# Fitting a nanobody to a DsbA family protein

The surface we are looking at belongs to a DsbA family protein from Kosakonia radicincitans. Helices and loops form a patch rich in leucines and aromatic rings, accompanied by arginines, and the nanobody also covered a bit of strand and the end of the target's chain. Every structure and binding outcome here was predicted by computation, and none was measured.

The target sequence: MDLYTEITCPWCFVGLHRLDKVLQERFPGVGADIHHHPVLLLPDAPAAGLFIPDLLRARYGVTDAKSAFARPDAEARASGFDLDLNRQRYAYPTPAAHAIILAARERGTQHQLAVAITDAYFLAARNIADAEILADVATACGFSRDEARTLALDPACHKQIEQEASSST

The starting nanobody: QVQLQESGGGLVEAGGSLRLSCLGSGLFSAFLSLGWFRQAPGKEREFVASIPSMFDVTNYADSVKGRFTISRDNAKNTVYLQMSSLKPEDTAVYYCAGEFGNGRRVWGQGTQVTVSS

Predicted complex (target, then binder):
């Protein structure tokens, strides 16, 4: 199974959790091979992130950010999550997160890590462009903090992610 | 790599309805925004409607607001344009478009909509 996901996409959050619920409830004990491929929705996002209320106003003419998240919030709640998309104020760049997810493939924790990073972003409003935040999340998924930090900060890894995401488009 | 294919165009009487579909191949989820544009004979291509990937926000040109609805089905890699209360001035070739975060756009080949009076 090949998943093409972006960490900062609310529908990817909903989709990942729905997939996991289906796998757990209807196919327990099935070792699905889930391969994660990077998608970059905001490849030019600055390191500090884009302030979502400004992005909504400037790009989409929206002044009520809460209404912009109503449908994904409702679908997440139907799946048992207390999602409030207004909790996260920034859309951060994601190449660092994708780099660690890519490395997690050979450790057998790629799907677990992808879900954990997406949860950290949406549920805990964490800055998933920050190498220390990524290191915190990755230690539960077969990485030491030093390994995760190195991958998150390595320019060659960022370039690889940008190339892989671009070649898919 | 990513390709867009429109369908559902045709001839319809004024006041009627029509639903356009746009099927994407490849990475439909990679688009920052999906939308519809149209081009009437002798006019420039104009914006009709859009739906972003990151937000539950739809945008419409004033000329179609209240009559057209854009929606998407990510499981089917499809975006729709439900058109109602059609007018002769809605006659155009309708194009599906996807926009990436770097501003690059991918266009479908277009589908003709003709509204007779």
């Amino acid at each position: 199974m090949d998943l093409y996901t972006e960490i900062t996409c609310p529908w990817c959050f909903v989709g990942l959790h729905r997939l996991d619920k289906v796998l757990q409830e209807r196919f327990p004990g099935v070792g699905a091979d889930i391969h994660h491929h990077p998608v970059l929705l905001l490849p030019d996002a600055p390191a500090a992130g884009l302030f979502i209320p400004d992005l909504l106003r400037a790009r989409y003419g929206v002044t009520d950010a809460k209404s912009a998240f109503a449908r994904p919030d409702a679908e997440a709640r139907a799946s048992g999550f207390d999602l409030d998309l207004n909790r996260q104020r920034y859309a951060y760049p994601t190449p660092a997160a994708h780099a660690i997810i890519l490395a997690a493939r050979e450790r057998g924790t790629q799907h677990q890590l992808a879900v954990a990073i997406t949860d950290a972003y949406f549920l805990a409003a964490r800055n998933i462009a920050d190498a220390e935040i990524l290191a915190d999340v990755a230690t539960a998924c077969g990485f030491s903090r030093d390994e995760a930090r190195t991958l998150a900060l390595d320019p060659a890894c960022h370039k690889q992610i940008e190339q892989e995401a671009s070649s898919s488009t | 790599q990513v390709q867009l294919q429109e369908s559902g165009g045709g001839l319809v009487e004024a006041g009627g309805s029509l639903r356009l579909s746009c099927l994407g191949s490849g990475l439909f989820s990679a688009f920052l925004s999906l939308g519809w544009f149209r081009q009437a004979p002798g006019k420039e291509r104009e914006f009709v409607a859009s739906i972003p990937s990151m937000f539950d926000v739809t945008n419409y040109a004033d000329s179609v607001k209240g009559r057209f609805t854009i929606s998407r089905d990510n499981a089917k890699n499809t975006v729709y344009l439900q058109m109602s209360s059609l007018k002769p001035e809605d006659t155009a070739v309708y194009y599906c478009a996807g926009e990436f975060g770097n501003g690059r756009r991918v266009w479908g080949q277009g589908t003709q909509v003709t509204v007779s009076s």

Residues are numbered sequentially along each chain, without an antibody scheme. At the start, the nanobody's CDR2 loop lay against the hydrophobic patch, while CDR1 and CDR3 reached both target Arg59 and the chain's end. A script chose the changes, always in the nanobody, and applied them to the best design so far, which we will call the parent.

## Leu27Val + Glu99Gln

We began with Leu27 in CDR1, which rested on target Tyr4 and Ser168, and Glu99 in CDR3, which formed a salt bridge with target Arg59. The calculation disfavored this design. It gave no reliable pose, so we can only infer that losing the charge, shortening the leucine, or both carried a cost.

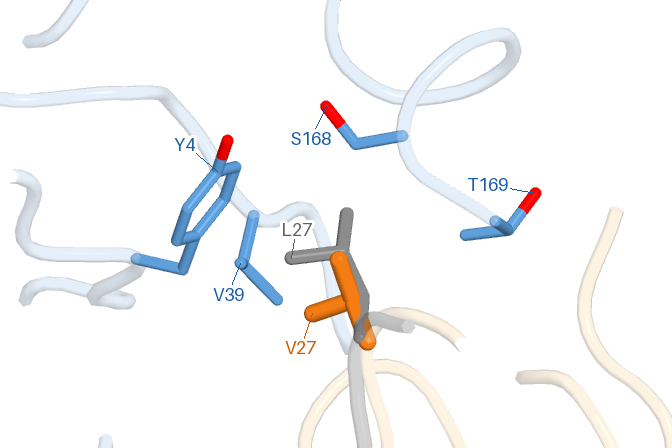
Leu27Val, with the old side chain gray, the new one orange, and target Tyr4, Val39, Ser168 and Thr169 blue. Here and below, any dashes link polar atoms that lie close in one sampled model; the text counts only contacts that most of the models share.

## Leu32Tyr + Asp56Glu

In CDR1, Leu32 touched target Leu41, Leu42 and Arg59, while Asp56 in CDR2 hydrogen-bonded to the backbone of target Ala68 and Arg71. The pair was predicted to be damaging, and the starting design remained the parent. Placement became uncertain, perhaps because one or both larger side chains fitted poorly.

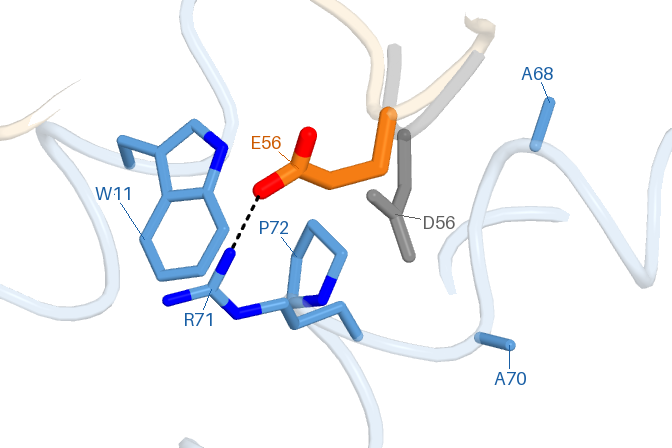
Asp56Glu beside target Trp11, Ala68 and Arg71.

## Pro52Leu + Ser53Thr

These neighbors sat in CDR2, with Pro52 against target Tyr60 and Ser53 just grazing target Cys9 and Trp11. The calculation strongly favored the design, and it became the parent.

Leu52 kept the contact with target Tyr60, and the backbones of Thr53 and Met54 gained hydrogen bonds to target Trp11. Nanobody Phe55 reached target Pro10 and Leu85 but left Leu55, and nanobody Leu32 and Met54 lost target Leu41. Replacing a rigid proline may have let the loop resettle, although the threonine could have mattered as much.

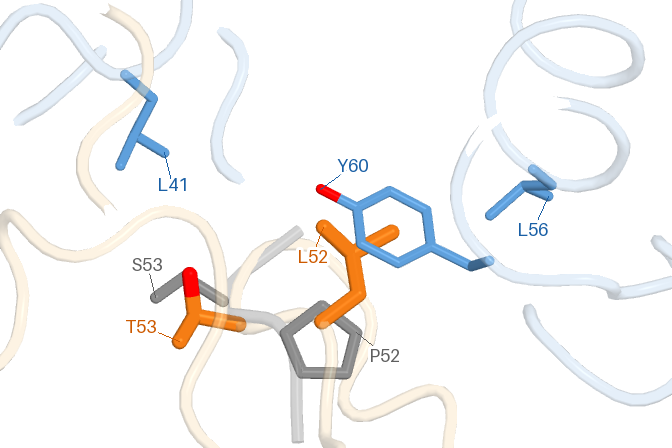
Pro52Leu + Ser53Thr with target Leu41, Leu56 and Tyr60.

## Met54Phe

Besides its backbone bond to target Trp11, Met54 in CDR2 leaned on target Leu42. This single change was predicted to be severely damaging. No dependable pose emerged; a stiff ring probably could not follow the path of a flexible methionine.

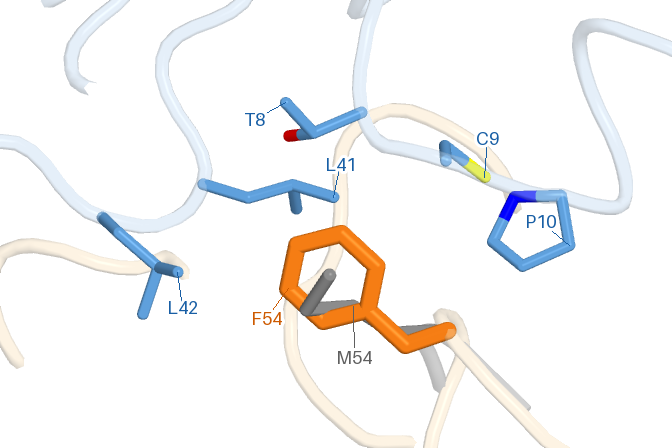
Met54Phe near target Thr8, Pro10, Leu41 and Leu42.

## Thr53Gly + Phe100Tyr

Thr53 bonded through its backbone to target Trp11, and Phe100 in CDR3 lay against target Thr169. The design was heavily disfavored, and the calculation could not place it with confidence. Glycine may have loosened CDR2, or the added hydroxyl may have been awkward to accommodate.

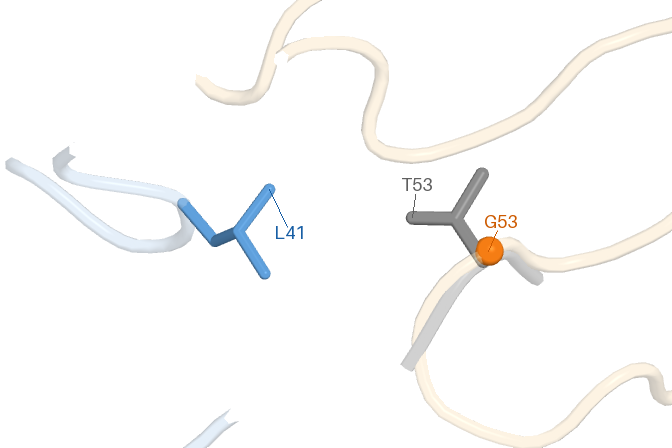
Thr53Gly with target Leu41.

## Leu27Phe + Asn102Gln

Leu27 still met target Tyr4 and Ser168, whereas Asn102 in CDR3 only brushed target Pro43 and Asp44. Together the changes were predicted to be highly damaging. Crowding by the new ring is plausible, but without a trustworthy pose or separate changes we cannot assign blame.

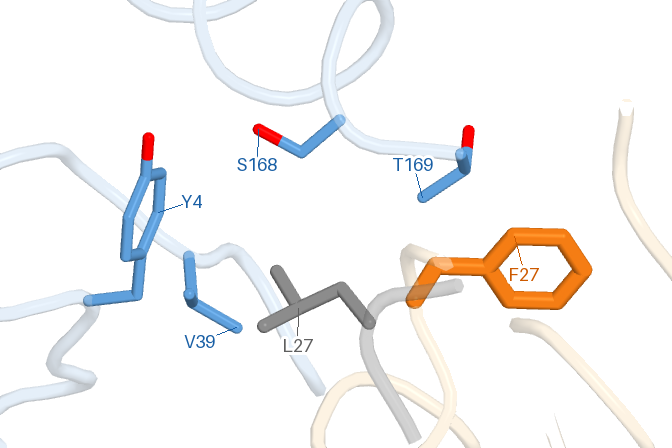
Leu27Phe, laid onto the parent's pose, near target Tyr4, Val39 and Ser168.

## Leu27Asp

Here a charged side chain replaced that same leucine beside target Tyr4 and Ser168. The calculation disfavored the change. Asp27 stayed against target Ser168 and hydrogen-bonded to it but lost Tyr4, suggesting that the polar bond did not repay the lost hydrophobic contact.

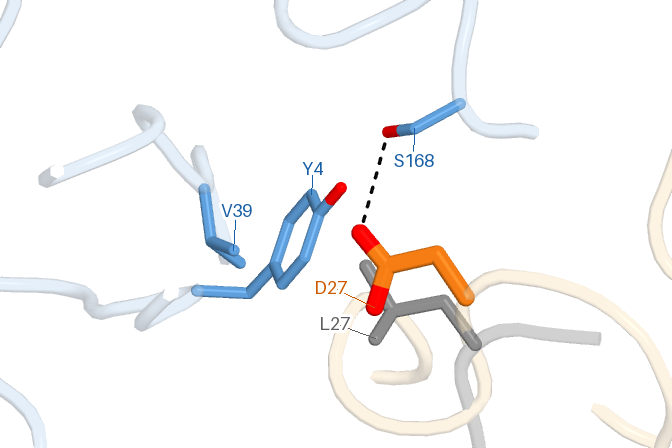
Leu27Asp with target Tyr4, Val39 and Ser168.

## Leu32Met + Phe55Trp

In the parent, Leu32 touched target Leu42, and Phe55 sat among target Pro10, Ile52, Leu56, Phe69 and Leu85. This combination was predicted to be advantageous and was carried forward.

Met32 spanned target Leu41, Leu42 and Tyr60, while Trp55 retained target Ile52, Leu56 and Phe69. Elsewhere in the nanobody, Met54 recovered target Leu41, and the Gly101 backbone bonded to target Arg59. Methionine's reach and tryptophan's broad face may both have suited this oily surface, though neither was tried alone.

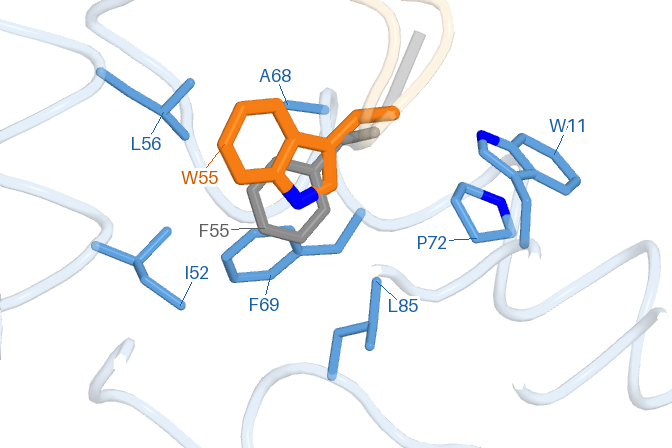
Phe55Trp among target Trp11, Ile52, Leu56, Phe69 and Leu85.

## Phe28Leu

Phe28, in CDR1, had no lasting contact with the target. The calculation favored the change, giving us a new parent. Leu28 made no consistent contact either, so the contacts do not explain the gain; an effect on loop shape is one possibility.

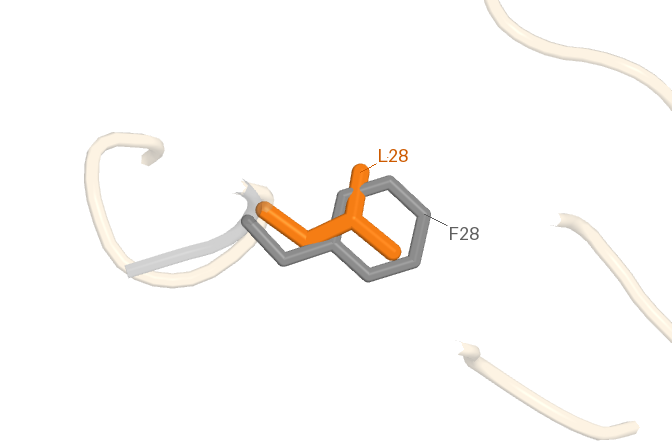
Phe28Leu, with no target residue close enough to draw.

## Val57Leu + Gly101Arg

Val57 in CDR2 rested on target Ala68, and Gly101 in CDR3 supplied a backbone bond to target Arg59. Enlarging both was predicted to be very damaging, and the pose became unreliable. The arginine may have repelled target Arg59 or distorted the loop, and the leucine may have lacked room.

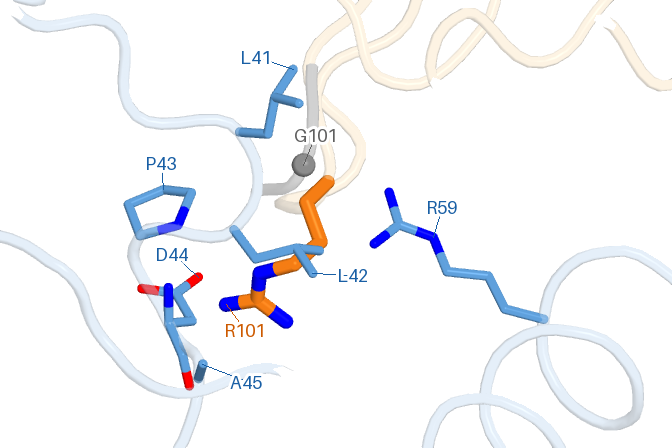
Gly101Arg, laid onto the parent's pose, near target Pro43, Asp44 and Arg59.

## Leu52His + Trp55Phe

Back in CDR2, Leu52 contacted target Tyr60, and Trp55 covered target Ile52, Leu56 and Phe69. This design was strongly disfavored by the calculation, which found no convincing placement. Phenylalanine had served in earlier parents, casting some suspicion on the polar histidine, but losing tryptophan could also have contributed.

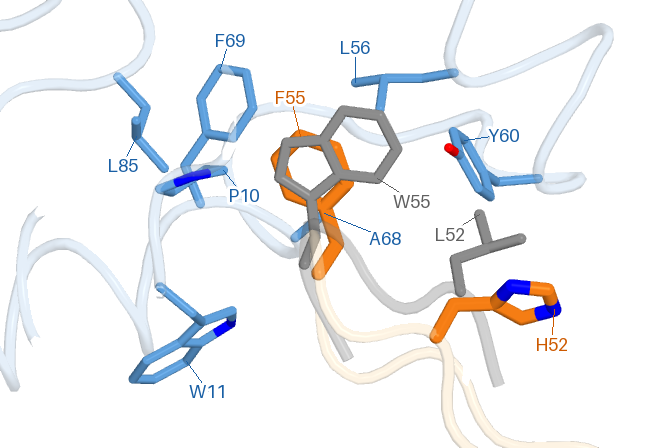
Leu52His + Trp55Phe with target Trp11, Leu56, Tyr60 and Phe69.

## Gly26Trp + Ala30Ile

These small CDR1 residues made only glancing contact, Gly26 with target Ser168 and Ala30 with target Val39, Leu41 and Thr169. Their replacement was predicted to be damaging. Yet Trp26 lay against target Tyr4 and Ser168, hydrogen-bonding to the serine, and Ile30 met target Thr169. Those added contacts leave the loss unexplained, though the bulk may have strained the loop.

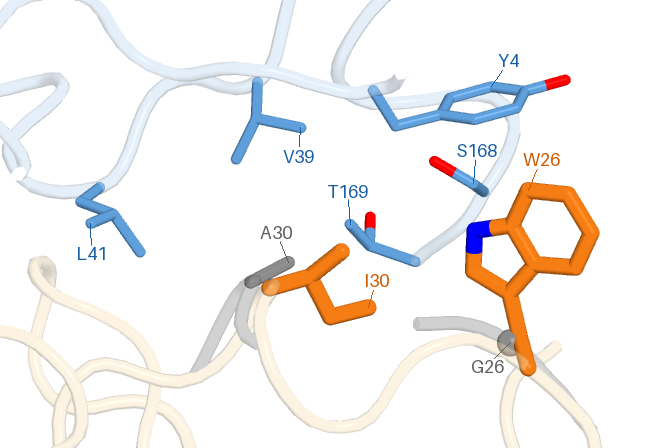
Gly26Trp + Ala30Ile beside target Tyr4, Val39, Ser168 and Thr169.

## Gly103Leu

Gly103 in CDR3 scarcely reached target Arg59. Leucine was predicted to be tolerated, leaving things about level, so the parent stayed. The new side chain settled against that arginine, apparently with little net benefit.

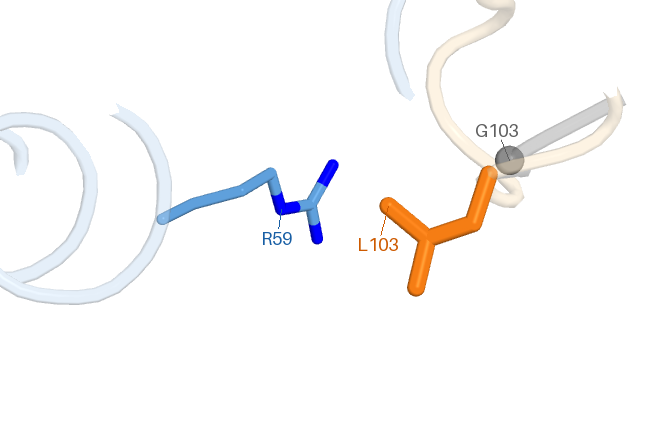
Gly103Leu next to target Arg59.

## Met32Tyr + Trp55Tyr

Met32 bridged target Leu41, Leu42 and Tyr60, while Trp55 faced target Ile52, Leu56 and Phe69. The calculation sharply disfavored the two tyrosines. With the pose uncertain, we can only suggest that hydroxyl groups suited these nonpolar sites poorly, or that a ring crowded nanobody position 32.

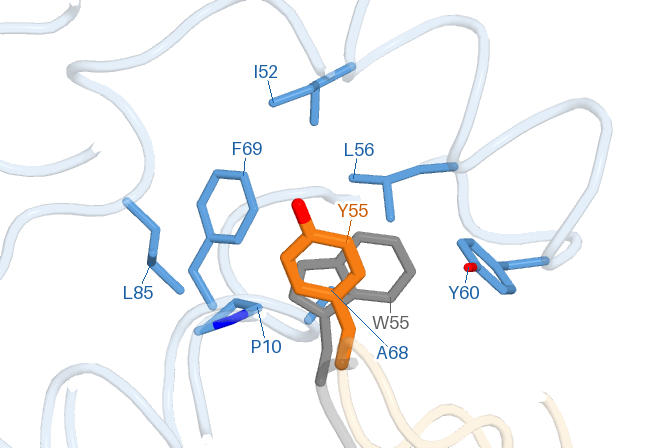
Trp55Tyr among target Ile52, Leu56, Tyr60 and Phe69.

## Met32Ala + Met54Leu

Both methionines touched target Leu41. Met32 also met target Leu42 and Tyr60, and Met54 contacted target Pro10 and bonded through its backbone to target Trp11. Replacing them was predicted to be deeply damaging, and no credible pose remained. Alanine may have left a gap, and branched leucine may have fitted less well than methionine.

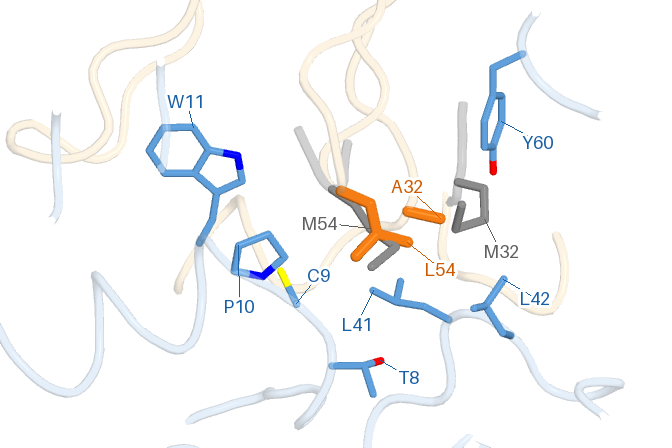
Met32Ala + Met54Leu with target Pro10, Trp11, Leu41, Leu42 and Tyr60.

## Met54Phe

This change returned in a parent whose Met54 lay against target Pro10 and Leu41, still bonded to target Trp11. Once again it was strongly disfavored by the calculation, with no reliable placement. The same result in two parents suggests that this site was sensitive to shape as well as hydrophobicity.

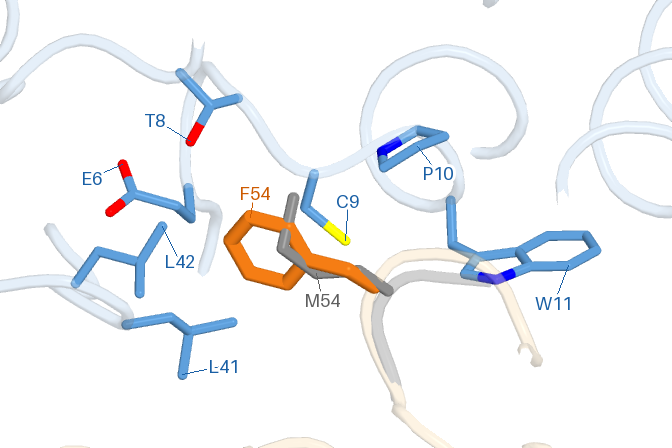
Met54Phe near target Thr8, Pro10, Trp11 and Leu41.

## Phe28Leu + Leu32Met + Pro52Leu + Ser53Thr + Phe55Trp

The best design carried these five changes. The calculation greatly favored it over the start and gave it a confident interface.

Its sequence: QVQLQESGGGLVEAGGSLRLSCLGSGLLSAFMSLGWFRQAPGKEREFVASILTMWDVTNYADSVKGRFTISRDNAKNTVYLQMSSLKPEDTAVYYCAGEFGNGRRVWGQGTQVTVSS

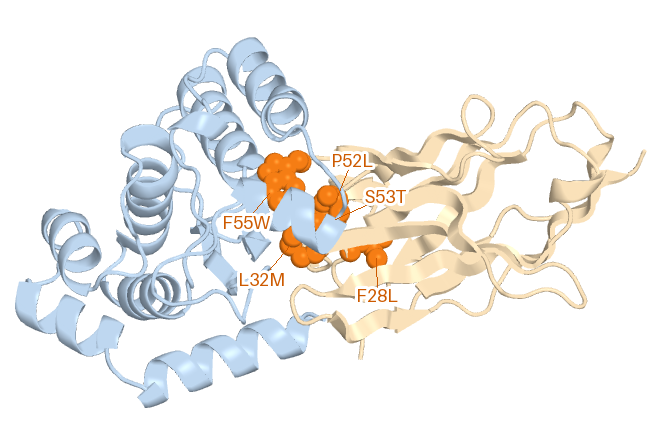
The final complex, with the target pale blue, the nanobody pale orange and the changed side chains as orange spheres.

So what does this target want? The predictions favored a hydrophobic center: a large aromatic at nanobody position 55 against target Ile52, Leu56 and Phe69, flexible methionines at nanobody positions 32 and 54 around target Leu41, and nanobody Leu52 on target Tyr60. Farther out, nanobody Leu27 met target Tyr4, Val57 met target Ala68, and Val2 and Phe100 met target Thr169. Leucine was preferred to phenylalanine at nanobody position 28 without any steady contact.

The favored polar contacts ran from the backbones of nanobody Thr53 and Met54 to target Trp11, and from the charge of nanobody Glu99 and the backbones of Phe100 and Gly101 to target Arg59.

The clearest things to avoid in the nanobody were phenylalanine at 54 and aspartate at 27, each disfavored alone. More tentatively, because they came in pairs, the predictions argued against tyrosine at 32 or 55, histidine at 52, glycine at 53, bulk at 26 and 30, and removing the negative charge or adding a positive one near target Arg59.